How One Small Protein Was Fitted to a Nucleotidyltransferase Domain, Substitution by Substitution

Our target was a nucleotidyltransferase domain protein from Lentisphaerae bacterium ADurb.BinA184.

The target sequence: MSQMLNERDIQEIVRRIVEVADPERIILFGSYANGTATEDSDVDLLVVTEALVGPREETVRVRRALDPFRVGFDLILCSTEDFEVRRQAKWHIVYEADKTGRLLYDRRGIQPTGAQRVA

The 65-residue binder we started from: GPNVYVDPESAARMLRRAGFTDEHIRALARMLGYNPDDEEDRAEVRQLLAQYFPEGRREILRELR

The predicted pose of the binder on its target:
């Protein structure tokens, strides 16, 4: 298809990240999330893990898992604890990802798709 | 280490695309109390700067000219 990622690509990206990092959440943000992406756009991903012990090593593992894709990735990793703190910090990239991004994966739950379930 | 971690390769690309040069990073290091001649301190400055919202980065760049 085009040089831009499609939904099948996004689902495969999620699968690969889950396999190597076992995250709590994956959030897509930036141009791909707001519909302004072009062929030259990087894919901005926030990967939230319960603990972030070796962030450098984890980033390498994630980057290697994504090698087959022909796009650049901007990878940001954070712990669940810092996600909760930083999602309230105006001007922080985590705040941006949380408020304007697209939730791709949530370990606990189902993606919202049109108010399917009422508690 | 930091509890939010921007991949160093990603941080470098993001900042270069936004127009930040090595001299800008060194200037920011001095302003923030880091050693501008130390690679690890410059990397920390890149980490902090890459975590800003994009418009904030552009404003900072204007102030550094």
């Amino acid at each position: 298809m085009s040089q831009m990622l499609n939904e099948r690509d996004i689902q495969e990206i999620v699968r690969r990240i889950v396999e190597v990092a076992d995250p709590e959440r994956i959030i897509l943000f930036g141009s791909y999330a707001n519909g302004t992406a072009t062929e030259d756009s990087d894919v901005d991903l926030l990967v939230v893990t319960e603990a972030l012990v070796g962030p450098r090593e984890e980033t390498v593992r994630v980057r290697r898992a994504l090698d087959p894709f022909r796009v650049g990735f901007d990878l940001i990793l954070c712990s669940t604890e810092d996600f909760e703190v930083r999602r309230q910090a105006k001007w922080h990239i985590v705040y941006e990802a949380d408020k304007t991004g697209r939730l791709l994966y949530d370990r606990r739950g189902i993606q919202p798709t049109g108010a399917q379930r009422v508690a | 280490g930091p509890n939010v971690y921007v991949d160093p390769e990603s941080a470098a690309r993001m900042l270069r695309r936004a127009g930040f040069t090595d001299e800008h990073i060194r200037a920011l290091a001095r302003m923030l109390g880091y050693n501008p001649d130390d690679e690890e301190d410059r990397a920390e400055v890149r980490q902090l700067l890459a975590q800003y919202f994009p418009e904030g980065r552009r404003e900072i760049l204007r102030e550094l000219r």

Keep in mind that every structure and every change in binding described here was computed; nothing was measured at the bench.

Trial 1 made two substitutions in the starting design, V4N and A50Q. With both in place, the binder was predicted to bind the target far worse, so the starting design remained the running best. V4 sits in the loop before the binder's first helix, where it rested against the target's C78, H92 and V94. A50, on the third helix, made only slight contact with the target's I93. The modelled complex with N4 and Q50 could not be placed with confidence, so there are no new contacts to read. One inference is that polar asparagine suited the greasy surface around C78 and V94 poorly, though the pair was never separated.

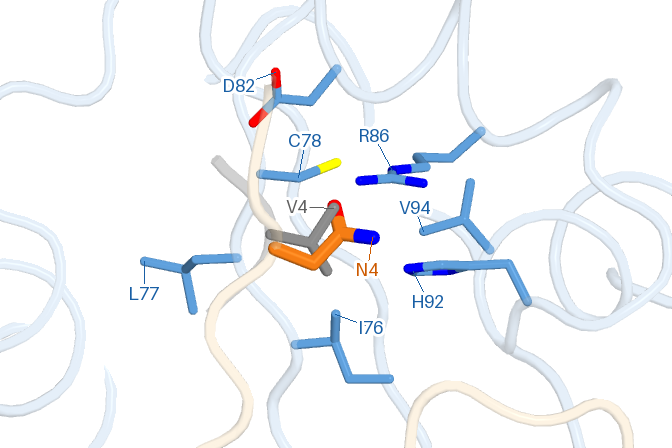
Close-up of V4N, with the old side chain in gray, the new one in orange and the target's residues, including C78, H92 and V94, in blue. These views use one predicted model apiece and draw its polar contacts as dashes; some don't hold up in repeat predictions, and the text doesn't count them.

Trial 2 went back to the starting design and made one substitution, N3E. Introducing it was predicted to leave affinity for the target about the same, and the running best did not change. N3, in the same loop, had paired backbone to backbone with the target's S79 and lain against D82. E3 formed a salt bridge with the target's R86 instead, and the binder's V4 now touched R86 too. A fair inference is an even trade: a pairing of opposite charges gained, a backbone pairing lost.

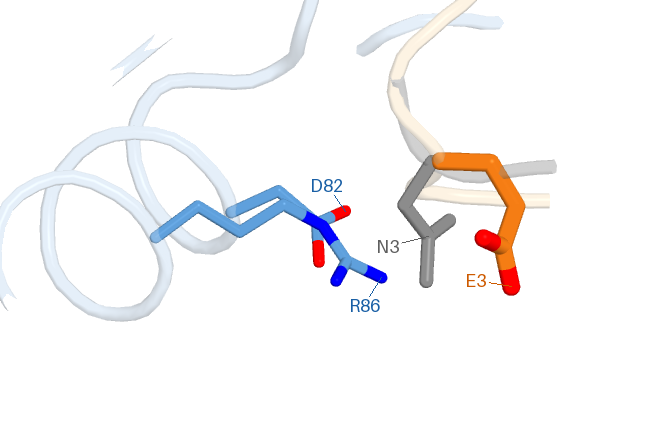
Close-up of N3E beside the target's D82 and R86.

Trial 3, again on the starting design, combined A11L with Q51K. The predicted effect on target engagement was a large reduction, and neither substitution was kept. A11, on the first helix, had no lasting contact with the target. Q51, on the third helix, hydrogen-bonded to the target's H92 through its side chain and paired with I93 through its backbone. The new complex could not be placed reliably, so the contacts do not say which substitution did the harm, or how.

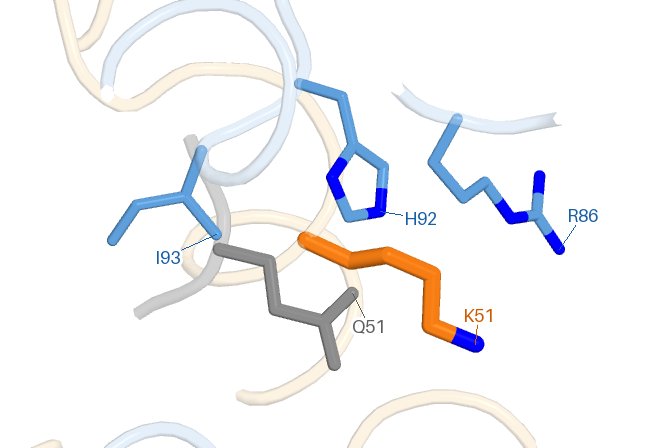
Close-up of Q51K near the target's R86, H92 and I93.

Trial 4 placed three substitutions on the starting design: N3E once more, with V6I and F53S. Here the three together raised predicted binding by a large margin, and this design became the running best. E3 again bridged to the target's R86, despite sitting close to D82, which carries the same charge. I6, in the loop, stayed against the target's I76, as V6 had. S53, in the loop before the last helix, kept the backbone pairing with W91 and added a side-chain hydrogen bond to that residue's backbone. Elsewhere, the binder's R17 gained a salt bridge with D44. N3E alone had changed little, so the gain probably came from the other two or from the combination. One inference is that serine's small polar side chain suited the exposed backbone at W91.

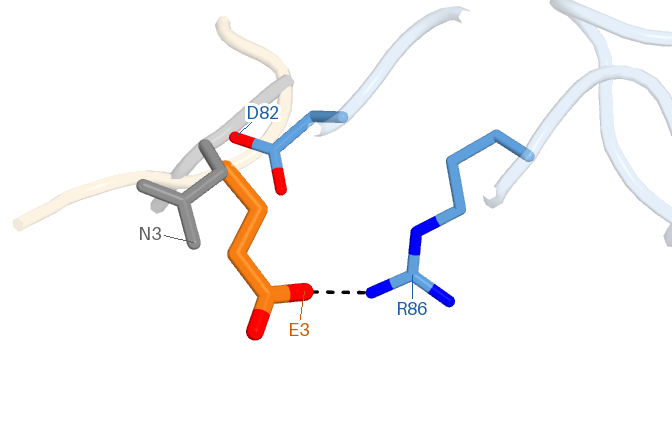
Close-up of N3E, as made in trial 4, beside the target's D82 and R86.

Trial 5 built on that design with M14R and G56F. Scoring placed the pair below the running best in predicted binding, so neither was carried forward. M14, on the first helix, had rested against the target's D74 and I93. R14 formed a salt bridge with D44, but the binder's R17 lost its own bridges to D44 and D74. F56, on the last helix, added contact with the target's K90 and W91, where G56 had made almost none. A likely inference is that two arginines competed for the same acidic residues, although F56 may have contributed.

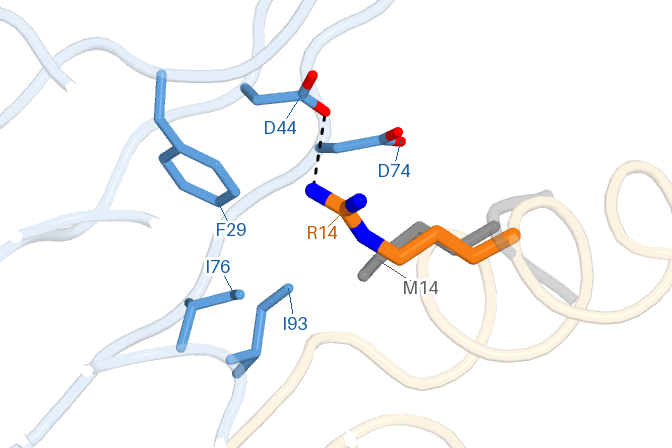
Close-up of M14R among the target's F29, D44, D74, I76 and I93.

Trial 6 tried E3W together with I6A. With both in place, the binder was predicted to bind the target far worse, and the running best stood. W3 paired with the target's S79 through its backbone and lay against S79 and D82, but the salt bridge from E3 to R86 was gone. A6 made only slight contact with L75 and I76. The inference is that tryptophan had no charge to offer R86 and alanine too little bulk to offer I76. The trial does not tell us which mattered more.

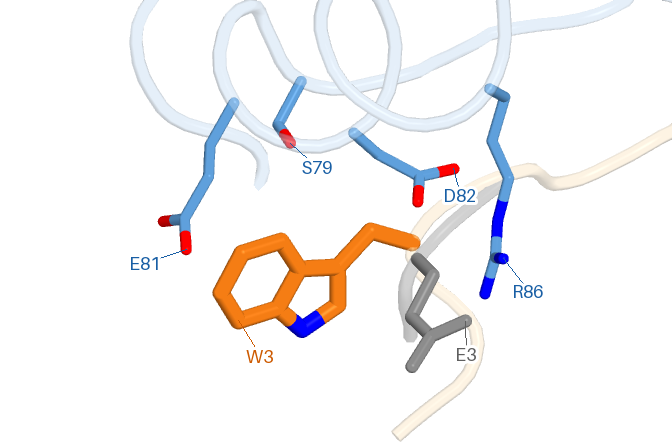
Close-up of E3W near the target's S79, E81, D82 and R86.

Trial 7 combined three substitutions, E3W, D7G and R13V. Introducing them was predicted to lower affinity for the target sharply, and all three were dropped. D7, in the loop, had formed a salt bridge with the target's R63. R13, on the first helix, had bridged to D42 and D74 and hydrogen-bonded to the backbone of F73. No trustworthy placement came out of the model. Removing three charged side chains that faced opposite charges is a reasonable inferred cause, but the shares cannot be divided.

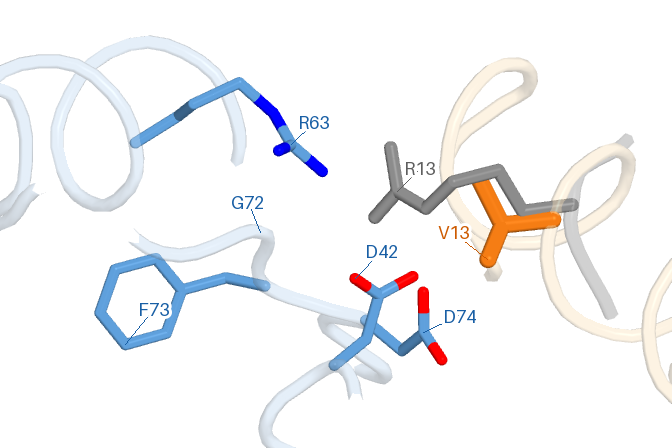
Close-up of R13V near the target's D42, R63, G72, F73 and D74.

Trial 8 made a single substitution, I6M. Its predicted effect on target engagement was a reduction relative to the running best, so I6 stayed. M6 still lay against the target's I76. What changed was around it: the binder's D7 lost its backbone pairing with L75, E9 its salt bridge with R63, and R17 its bridge to D44. One inference is that methionine's longer, more flexible side chain settled less neatly here than isoleucine.

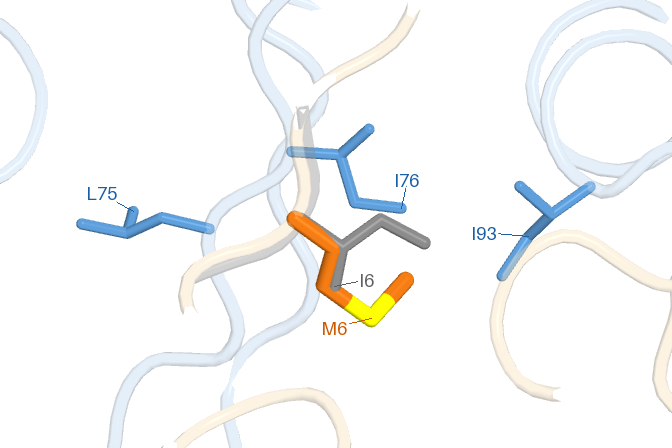
Close-up of I6M near the target's L75, I76 and I93.

Trial 9 paired E9Q with M14H, both on the first helix. Here the pair lowered predicted binding, and the running best was kept. E9 had formed a salt bridge with the target's R63, while the uncharged Q9 made only slight contact with it. H14 gained hydrogen bonds to D44 and D74, but R17 lost its bridge to D44. The lost charge at position 9 is a plausible reason, although H14 was not tested alone.

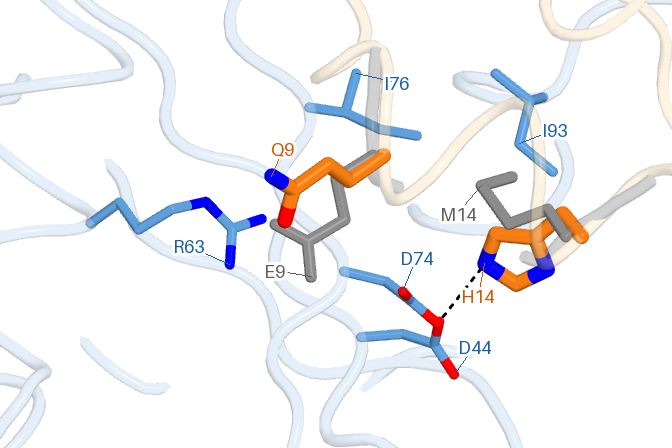
Close-up of M14H and E9Q near the target's D44, R63, D74, I76 and I93.

Trial 10 made one substitution, Q51R. Scoring placed it about level with the running best in predicted binding, and it was not adopted at this point. The side-chain hydrogen bond from Q51 to the target's H92 disappeared, yet R51 kept the backbone pairing with I93. E3 also moved out of contact with D82, and V4 out of contact with V94. We might infer that the backbone pairing mattered more at this position than the side chain's bond to H92.

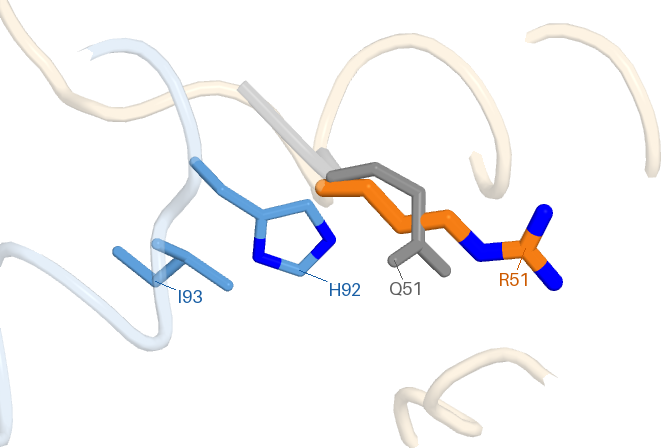
Close-up of Q51R near the target's H92 and I93.

Trial 11 also made one substitution, P54S, without Q51R. With it in place, the binder was predicted to bind the target better, and S54 joined the running best. P54, at the start of the last helix, had simply rested against the target's E96. S54 hydrogen-bonded to E96 through both its side chain and its backbone, and the neighboring S53 now touched E96 as well. The inference is simple: serine offered a polar group to a charged residue where proline had none. The gain came even though D7 lost its backbone pairing with L75.

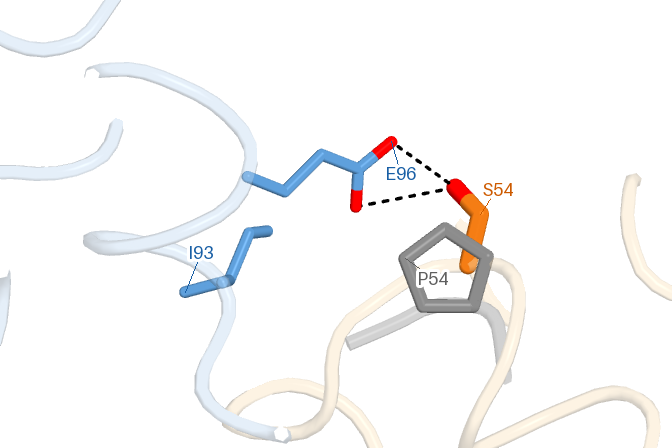
Close-up of P54S near the target's I93 and E96.

Trial 12 brought in E3D and A50K on top of S54. Introducing them was predicted to lower affinity for the target, so both were set aside. D3 kept a salt bridge with the target's R86 and gained a hydrogen bond to H92, while still sitting near D82. K50 formed a salt bridge with D74, but the binder's R13 lost its own bridge to that residue. S10 also lost its hydrogen bond to R63. Competition between K50 and R13 for D74 is one inference; the shorter acid at position 3 could also have played a part.

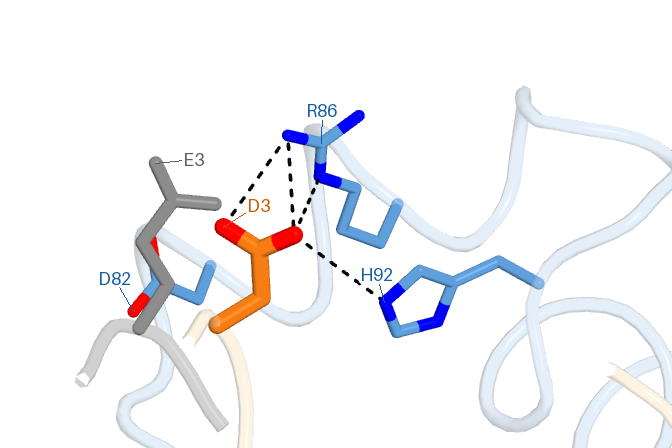
Close-up of E3D near the target's D82, R86 and H92.

Trial 13 put Q47N and Q51R, both on the third helix, into the running best. The predicted effect on target engagement was an improvement, and this design became the new running best. Position 47 had no lasting contact with the target before or after. R51 again gave up the side-chain bond to H92 and kept the backbone pairing with I93. This time E3 hydrogen-bonded to H92, while losing its salt bridge with R86. Perhaps removing Q51 left H92 free for E3. Since Q51R alone had been level before S54 was present, the gain may depend on N47, on S54 or on the combination.

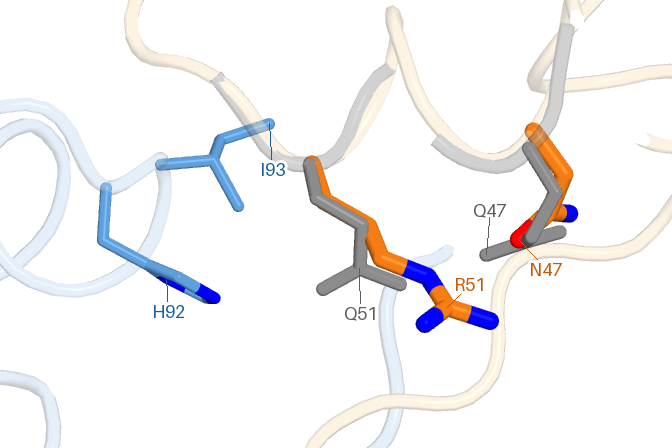
Close-up of Q51R and Q47N near the target's H92 and I93.

Trial 14 made one substitution, M14W. Here it lowered predicted binding, and M14 was retained. W14 made more contacts of its own, touching the target's F29, D44, D74 and I76 and hydrogen-bonding to D44 and D74. Meanwhile, E9 lost its salt bridge with R63 and R17 its bridge to D44. The inference is that the bulky ring disturbed charge pairs around it, at a cost its own contacts did not repay.

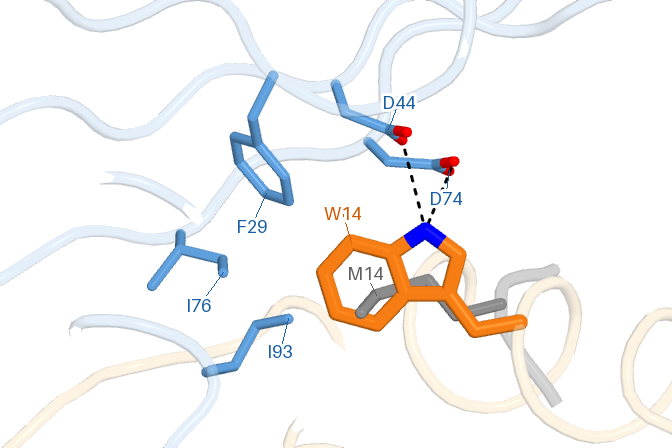
Close-up of M14W among the target's F29, D44, D74, I76 and I93.

Trial 15 combined R17S with A50R. Scoring placed the pair well below the running best in predicted binding, and neither was kept. R17, on the first helix, had bridged to three acidic target residues, D42, D44 and D74; S17 had no lasting contact at all. R50 formed bridges to D44 and D74, but R13 lost its bridge to D74. The inference is that a positive charge at position 50 did not make up for the one removed at position 17.

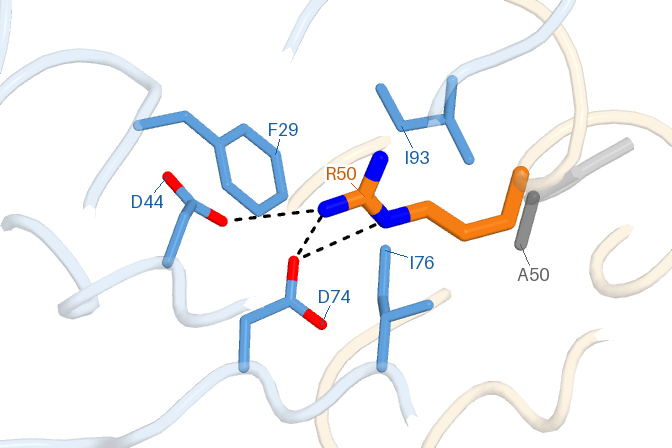
Close-up of A50R near the target's F29, D44, D74, I76 and I93.

Trial 16 made three substitutions, V4Q, E9Y and S53V. With all three in place, the binder was predicted to bind the target far worse, and the running best was left unchanged. V4 had rested against the target's I76, C78 and H92, E9 had bridged to R63, and S53 had hydrogen-bonded to the backbone of W91. The new complex could not be placed with confidence. Each substitution removed chemistry that matched its surroundings, which is a plausible reason, but no single one can be blamed.

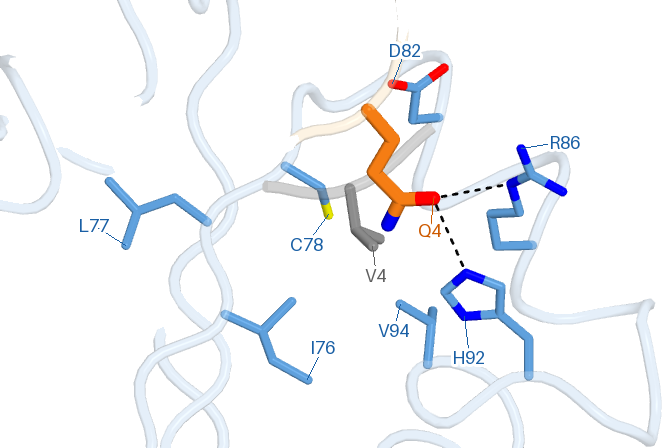
Close-up of V4Q near the target's I76, L77, C78, D82, R86, H92 and V94.

That was the last trial, and the overall best was the design from trial 13. It carries N3E, V6I, Q47N, Q51R, F53S and P54S, and it was predicted to bind far better than the starting design.

The final binder sequence: GPEVYIDPESAARMLRRAGFTDEHIRALARMLGYNPDDEEDRAEVRNLLARYSSEGRREILRELR

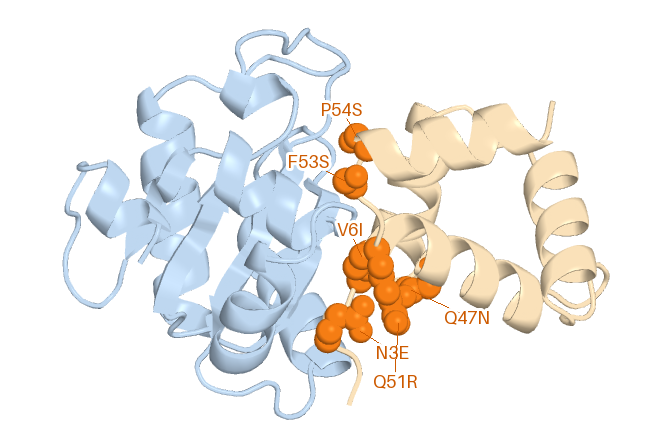
The whole final complex, with the target in pale blue, the binder in pale orange and the side chains that differ from the start shown as orange spheres.

So what does this target want from a binder? The predictions favor a greasy loop flanked by well-placed charges. At positions 4 and 6, they favor valine and isoleucine against the target's I76 and C78. Methionine at 6 was worse by itself, while alanine at 6 and polar residues at 4 failed only in company. At position 3, glutamate is favored near R86 and H92, though its benefit alone was small.

On the first helix, the predictions favor R13 and R17 facing the acidic D42, D44 and D74, with D7 and E9 facing R63. Every trial that removed one of these charges did worse, always alongside other substitutions. Position 14 is best left as methionine: arginine and histidine did worse in pairs, and tryptophan did worse alone. Extra positive charge at position 50 is also best avoided, since lysine and arginine there both came with losses, again in pairs.

At the far end, small polar side chains are favored. S54 beside E96 has the clearest support, because it was tested alone. S53 beside W91 looks helpful but arrived with other changes. At position 51, arginine is acceptable as long as the backbone pairing with I93 survives. The broader lesson is that a new contact is worth little, in these predictions, if it disturbs the charge pairs already in place.